User: What surface of the bacterial UPF0033 domain-containing protein does this antibody Fv cover?

Target: MADKTLDVCGEVCPMPVLRTKRALEEMKAGKTLEVIVDYPPSKENVRRLALSEGNEVLEVKEEGNLIKILIRKR

Starting Fv: VH: QVQLVQSGAEVKKPGASVKVSCKAFGYTFTNYHIHWVRQAPGQGLEWVGWILGLSGKTNYAQKFQGRVTMTRDTSISTAYMELSRLRSDDTAVYYCARRNTPYSGLDIWGQGTMVTVSS VL: DIQMTQSPSSVSASVGDRVTIACRASESVSGYLNWYQQRPGKAPQLLIYAASTLQSGVPSRFSGSGSGTDFTLTINSLQPEDFATYYCQQQFSYPFTFGGGTKLEIK

In silico complex, binder last:
Amino acid sequence: MADKTLDVCGEVCPMPVLRTKRALEEMKAGKTLEVIVDYPPSKENVRRLALSEGNEVLEVKEEGNLIKILIRKR
Amino acid sequence: QVQLVQSGAEVKKPGASVKVSCKAFGYTFTNYHIHWVRQAPGQGLEWVGWILGLSGKTNYAQKFQGRVTMTRDTSISTAYMELSRLRSDDTAVYYCARRNTPYSGLDIWGQGTMVTVSS
Amino acid sequence: DIQMTQSPSSVSASVGDRVTIACRASESVSGYLNWYQQRPGKAPQLLIYAASTLQSGVPSRFSGSGSGTDFTLTINSLQPEDFATYYCQQQFSYPFTFGGGTKLEIK
Repeated sequence: MADKTLDVCGEVCPMPVLRTKRALEEMKAGKTLEVIVDYPPSKENVRRLALSEGNEVLEVKEEGNLIKILIRKR
Repeated sequence: QVQLVQSGAEVKKPGASVKVSCKAFGYTFTNYHIHWVRQAPGQGLEWVGWILGLSGKTNYAQKFQGRVTMTRDTSISTAYMELSRLRSDDTAVYYCARRNTPYSGLDIWGQGTMVTVSS
Repeated sequence: DIQMTQSPSSVSASVGDRVTIACRASESVSGYLNWYQQRPGKAPQLLIYAASTLQSGVPSRFSGSGSGTDFTLTINSLQPEDFATYYCQQQFSYPFTFGGGTKLEIK
């Protein structure tokens, strides 16, 4: 179970990425964030943002229309 | 079997409201969007919006903002679309459809509900 | 709103013909483009999603191509059951607009 969950379903570029960035900035190193997206471009954009800022993408799960991206803050 | 079953045809006067139901069978309702698409007689398809089964979050085409309300009841796997302040150009067949995973296409469609608005 | 322009608006063709239908977006939709078939009196049916991916159960004579703004649906050996109207739809930017449709008539 993630330490924090961010639900950005219904949001389009750039909002899923911007909200993910803000959420990670507020978190302590080692904590986990689950980002839930449902917009086709957001899966890769959120993954790319997390990795580019030095975080770890632990898991990407797709359940129906929901894409859940588990990120560990570094 | 996966299917969407809609409520029956409606005849309304201008200024009234209509609420169309869409019951889902054979899949996990909460994991999918239900989209609403309408088609005026002899015309093309027009996207109205969607509702996400899990959260009830919605997204409406700006044209319908303020007149459309989409809801759902997860206990009976049913989505609803209500359109208010009806006018004659709202006469159309209203479809519900399930979005395919993960990168979309509306893969399952209801049979359609004819809504006729006439004075 | 992204406008989706289909051409031609109608086409007549014979069984066995190769038919192409074009769909142009007013701005890039990347690859988030779907194609639907609608037979008279019926709900639309998904043919192709993500520009080129064939929906399960759709005959291989249907194919899709394109990216960005220009997309094509091709039927390589027209069959009598292909009499229908065809719609493209983008799902990149809200609202998820449809093209105006292409009515395919079998000679």

Advisor: It covers the target's loops around Cys9, Tyr39 and Asn65, with neighbouring strand and helix residues. All structures and binding outcomes here are computed, not measured. Numbering is sequential along each chain; antibody residues are marked VH or VL, and unmarked ones are the target's. Each trial modifies the best design so far, called the template.

User: What do VH W50Y and VH R99T do?

Advisor: VH Trp50 rests on Gly10, while VH Arg99 hydrogen-bonds to Asp38's backbone and contacts Asn65. The pair is predicted to bind far more weakly. No reliable pose emerges to explain why, and the starting design remains the template.

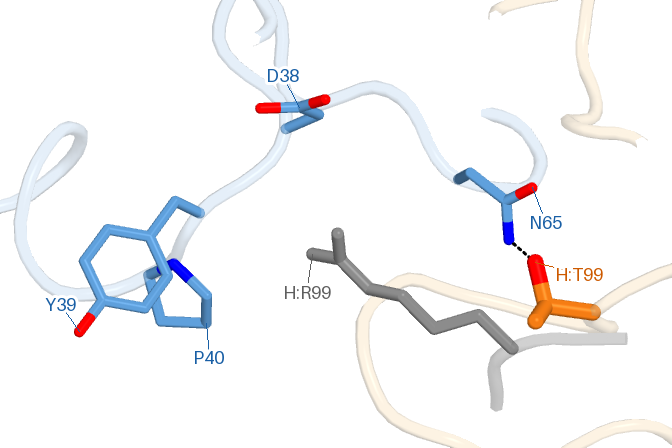
VH R99T near Asp38 and Asn65, with the old side chain gray, the new one orange and target residues blue. Dashes in these pictures mark polar contacts in a single prediction; the discussion ignores those that don't recur across predictions.

User: How about VH L52F with VH N100S?

Advisor: VH Leu52 lies against Cys9 and Leu66, and the VH Asn100 backbone bonds to Asn65. This trial is predicted to be neutral, so neither change is kept. VH Phe52 retains Leu66, VH Ser100 only grazes the target, and VH Tyr103 reaches Glu62, so gains may offset losses.

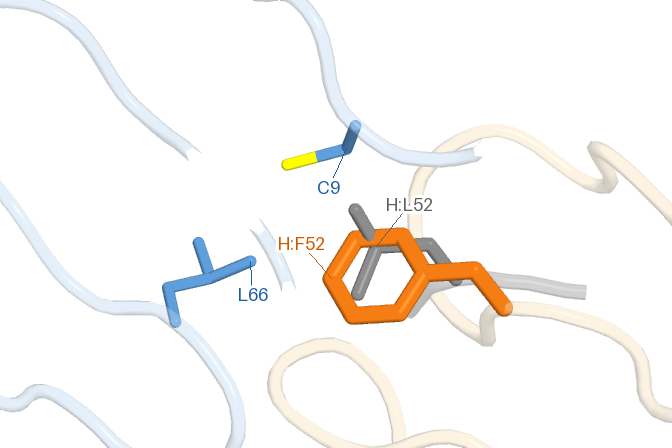
VH L52F beside Cys9 and Leu66.

User: And VH T101S with VL Y32I?

Advisor: VH Thr101 contacts Gly64 and Asn65; VL Tyr32 covers Pro40 and Pro41. Computed binding goes up, and both changes enter the template. The smaller replacements make little contact, but VH Pro102 now meets Pro40, and VH Tyr103 hydrogen-bonds to Lys43 and Glu62. Less bulk may let CDR-H3 settle differently, outweighing lost bonds to Asp38 and Asn65, though neither change can be credited alone.

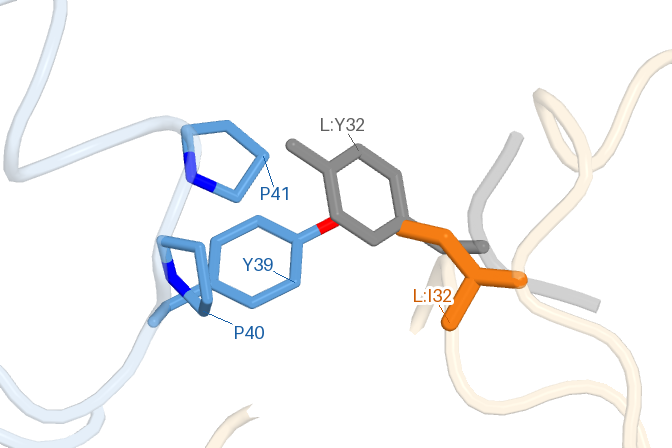
VL Y32I near Tyr39, Pro40 and Pro41.

User: What happens with VH D107A and VL F92Y?

Advisor: VH Asp107 has no lasting target contact, and the VL Phe92 backbone bonds to Tyr39. The variant is predicted to bind more tightly and becomes the template. Both positions behave as before, while VH Arg99 gains packing against Asn65. The contacts offer no clear explanation, so the effect may be indirect.

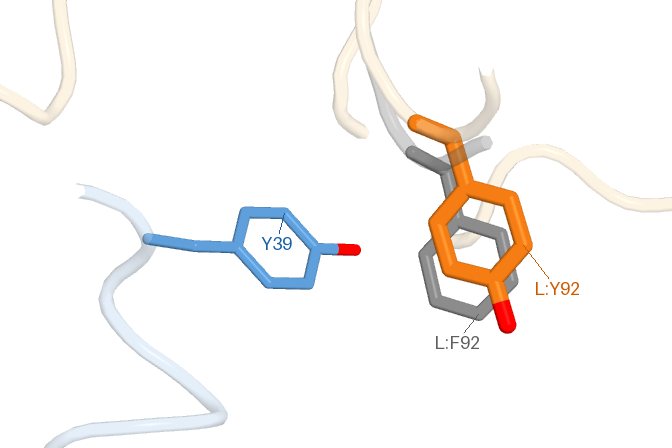
VL F92Y beside Tyr39.

User: What about VH K57I and VH S101L?

Advisor: VH Lys57 forms a salt bridge with Asp7 and bonds to the Asp7 and Cys9 backbones; VH Ser101 brushes Gly64 and Asn65. The pair ranks worse and is dropped. VH Ile57 merely skims Cys9, and VH Leu101 adds no contact. A likely cost is that isoleucine cannot replace lysine's charge or hydrogen bonds.

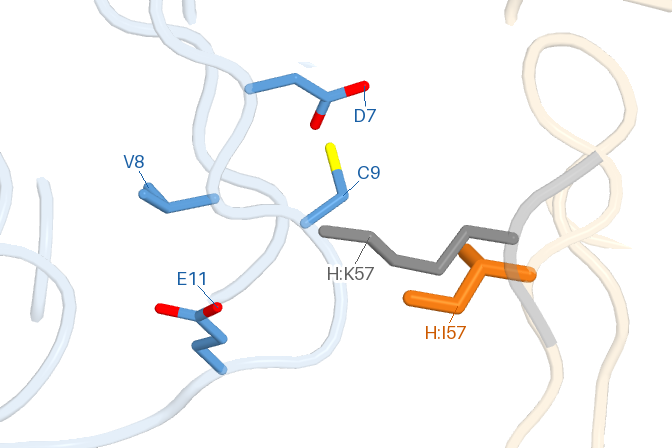
VH K57I near Asp7 and Cys9.

User: And VH S55G with VH P102H?

Advisor: VH Ser55 grazes Asp7, while VH Pro102 nestles against Pro40, Asn65 and Ile67. Computed binding goes down sharply, so the template stands. VH Gly55 has no stable contact. VH His102 bonds to Glu62 but leaves Pro40, and VH Tyr103 loses its bonds to Lys43 and Glu62. Histidine may disturb its neighbour, although glycine could also loosen CDR-H2.

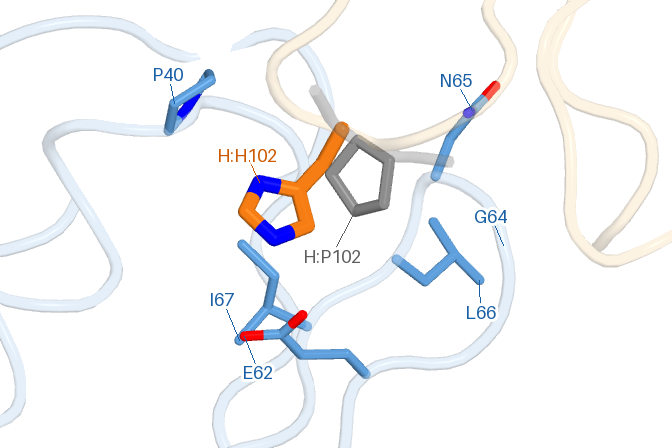
VH P102H among Pro40, Glu62, Asn65 and Ile67.

User: How do VH H33N and VH S101K fare?

Advisor: VH His33 hydrogen-bonds to Asp38 and Asn65, whereas VH Ser101 touches the target only lightly. The combination is predicted to be strongly deleterious and is discarded. VH Asn33 keeps just the backbone bond to Asn65, and VH Lys101 remains peripheral. Asparagine may be too short to link both partners.

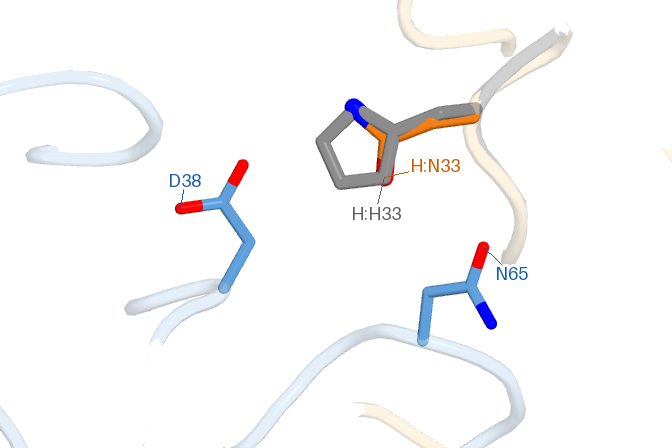
VH H33N with Asp38 and Asn65.

User: What do VH Y32N and VH L54V do?

Advisor: VH Tyr32 lies over Gly64 and Asn65, and VH Leu54 skims Leu66. These changes are expected to hurt and are not kept. VH Asn32 gains hydrogen bonds to Asn65, but VH His33 loses one there, and VH Val54 falls out of contact. The new bonds apparently do not repay the lost contacts.

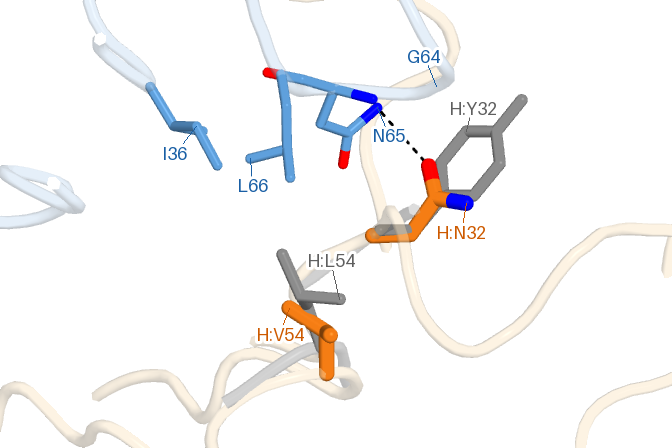
VH Y32N and VH L54V near Gly64, Asn65 and Leu66.

User: What about VH P102S with VH Y103H?

Advisor: VH Pro102 contacts Pro40, Asn65 and Ile67; VH Tyr103 leans on Pro40 and bonds to Lys43 and Glu62. The variant is predicted to bind more weakly, leaving the template unchanged. Both replacements bond to Glu62, but VH Ser102 leaves Asn65 and VH His103 misses Lys43. Shorter reach or a floppier loop could be responsible.

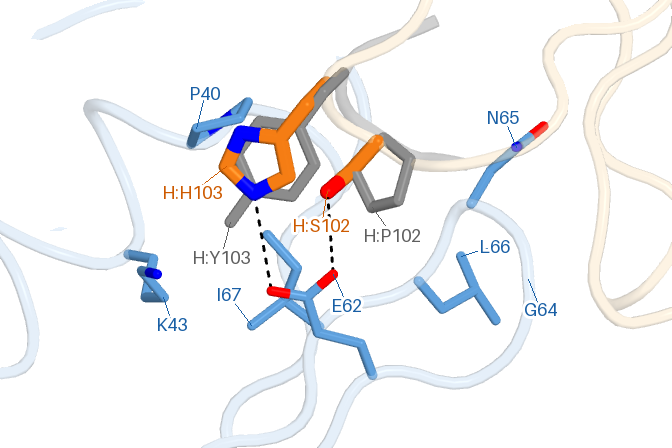
VH P102S and VH Y103H near Pro40, Lys43 and Glu62.

User: And VH P102S with VH Y103F?

Advisor: This replaces the same proline and tyrosine beside Pro40. It also ranks worse than the template and is set aside. VH Phe103 still meets Pro40 but cannot bond to Lys43 or Glu62. That suggests the tyrosine hydroxyl matters, although the shared serine could account for both results.

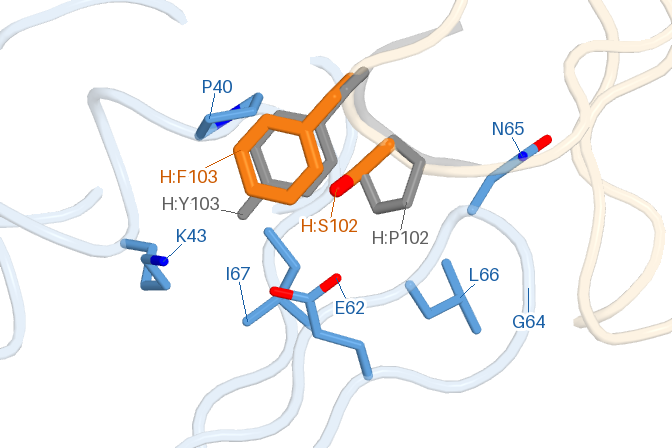
VH P102S and VH Y103F near Pro40, Lys43 and Glu62.

User: What happens with VH H33S and VL Y92W?

Advisor: VH His33 links Asp38 and Asn65, and the VL Tyr92 backbone bonds to Tyr39. Computed binding goes down steeply, and neither change stays. VL Trp92 adds packing against Tyr39 and Pro41, while VH Ser33 holds Asn65 but not Asp38. As with asparagine at this position, losing Asp38 is a plausible cause.

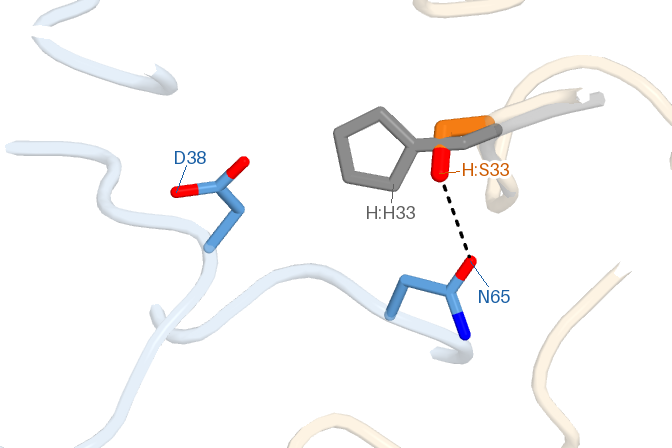
VH H33S with Asp38 and Asn65.

User: How about VL I32L and VL Y94W?

Advisor: In the template, VL Ile32 rests against Tyr39, and VL Tyr94 against Gly10 and Val12. The pair is predicted to be deleterious and is dropped. VL Leu32 only brushes Tyr39, and VL Trp94 grazes Gly10 and Asp38. Shape seems to matter here even when the chemistry is similar.

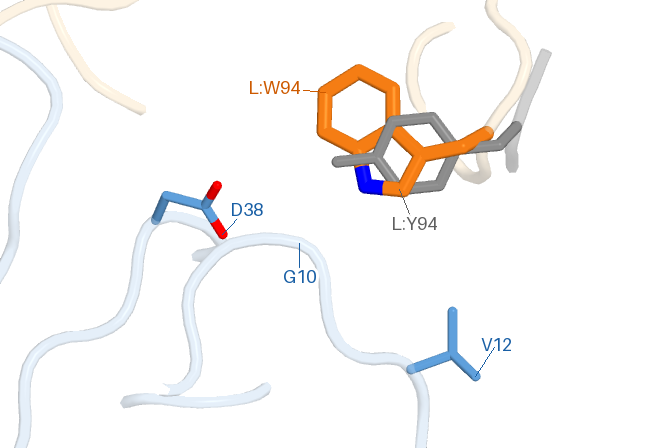
VL Y94W near Gly10, Val12 and Asp38.

User: And VH Y32A with VH H33D?

Advisor: VH Tyr32 covers Gly64 and Asn65, and VH His33 bonds to Asp38 and Asn65. This trial ranks far worse, so the template holds. There is no trustworthy pose, but removing an aromatic ring and placing a negative charge near Asp38 could both contribute.

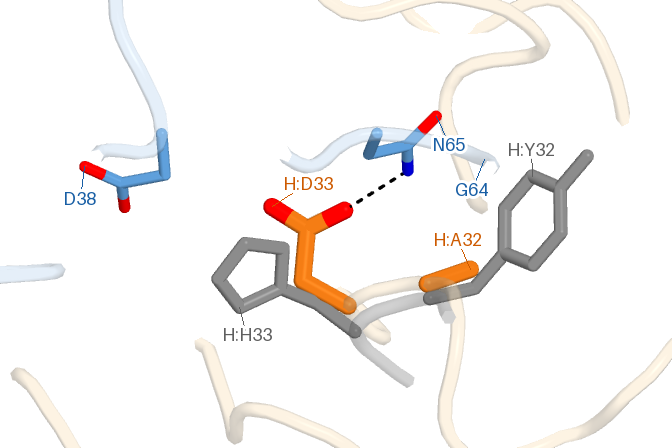
VH H33D and VH Y32A near Asp38, Gly64 and Asn65.

User: What do VH N31G and VH S101K do?

Advisor: VH Asn31 contacts Glu63 and pairs backbone to backbone with Asn65, which VH Ser101 brushes. The changes are expected to hurt greatly and are discarded. VH Gly31 keeps the backbone bond but loses Glu63, and VH Lys101 gains nothing. Both trials containing this lysine lose the bond between VH Tyr103 and Glu62, so it may share the blame.

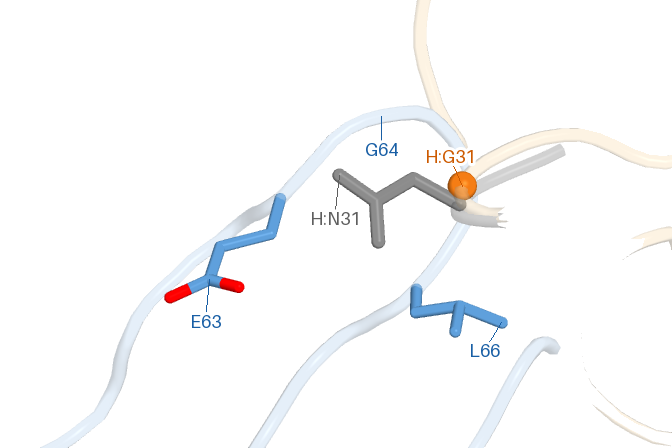
VH N31G near Glu63 and Gly64.

User: What about VH R99H with VH Y103M?

Advisor: VH Arg99 lies against Asn65, and VH Tyr103 engages Pro40, Lys43 and Glu62. The variant is predicted to bind much more weakly and is not kept. VH His99 retains only its backbone bond, while VH Met103 touches Tyr39 and Pro40 without hydrogen bonding. The VH Lys57 salt bridge also disappears, suggesting a wider shift across the interface.

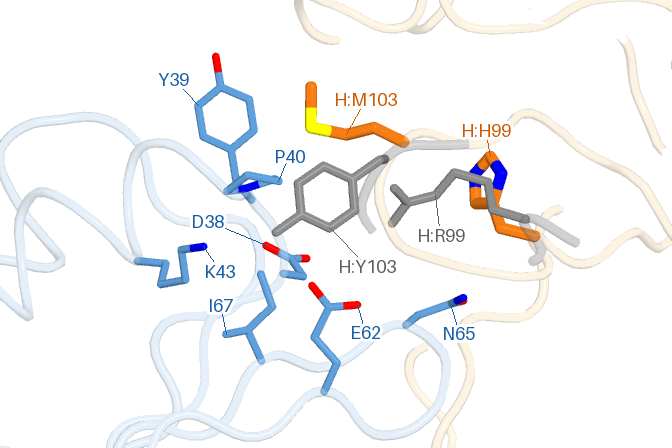
VH Y103M and VH R99H near Pro40, Lys43, Glu62 and Asn65.

User: Which design ranks best overall?

Advisor: The template carrying VH T101S, VH D107A, VL Y32I and VL F92Y. It is predicted to bind far more tightly than the start, with moderate confidence in its modelled interface.

Final Fv: VH: QVQLVQSGAEVKKPGASVKVSCKAFGYTFTNYHIHWVRQAPGQGLEWVGWILGLSGKTNYAQKFQGRVTMTRDTSISTAYMELSRLRSDDTAVYYCARRNSPYSGLAIWGQGTMVTVSS VL: DIQMTQSPSSVSASVGDRVTIACRASESVSGILNWYQQRPGKAPQLLIYAASTLQSGVPSRFSGSGSGTDFTLTINSLQPEDFATYYCQQQYSYPFTFGGGTKLEIK

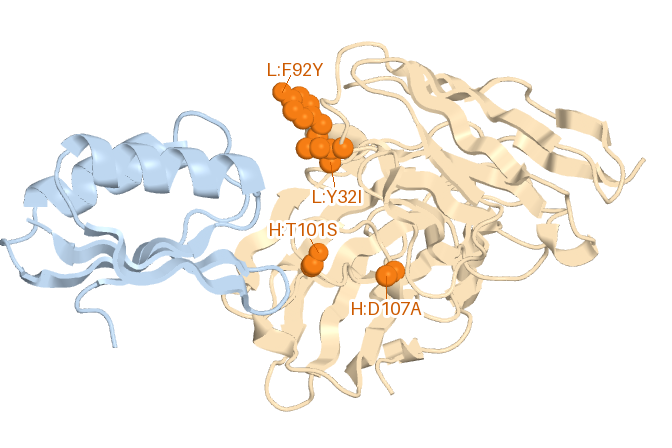
The final complex, target pale blue and binder pale orange, with side chains that differ from the start as orange spheres.

User: What does this target want from a binder?

Advisor: The predictions favor histidine at VH 33 linking Asp38 and Asn65, with VH Asn31, VH Tyr32 and VH Arg99 surrounding the Asn65 loop. They also favor a rigid proline at VH 102 against Pro40, tyrosine at VH 103 reaching Lys43 and Glu62, and a positive lysine at VH 57 facing Asp7. VH Trp50 and VL Tyr94 supply aromatic packing around Gly10.

Smaller side chains at VH 101 and VL 32 are favored together, as is alanine at VH 107 with tyrosine at VL 92. Because the changes came in pairs, individual preferences remain inferences. The predictions argue against long side chains at VH 101, against a larger ring at VL 94, and against giving up the polar links to Asp7, Asp38, Lys43 and Glu62 for hydrophobic bulk.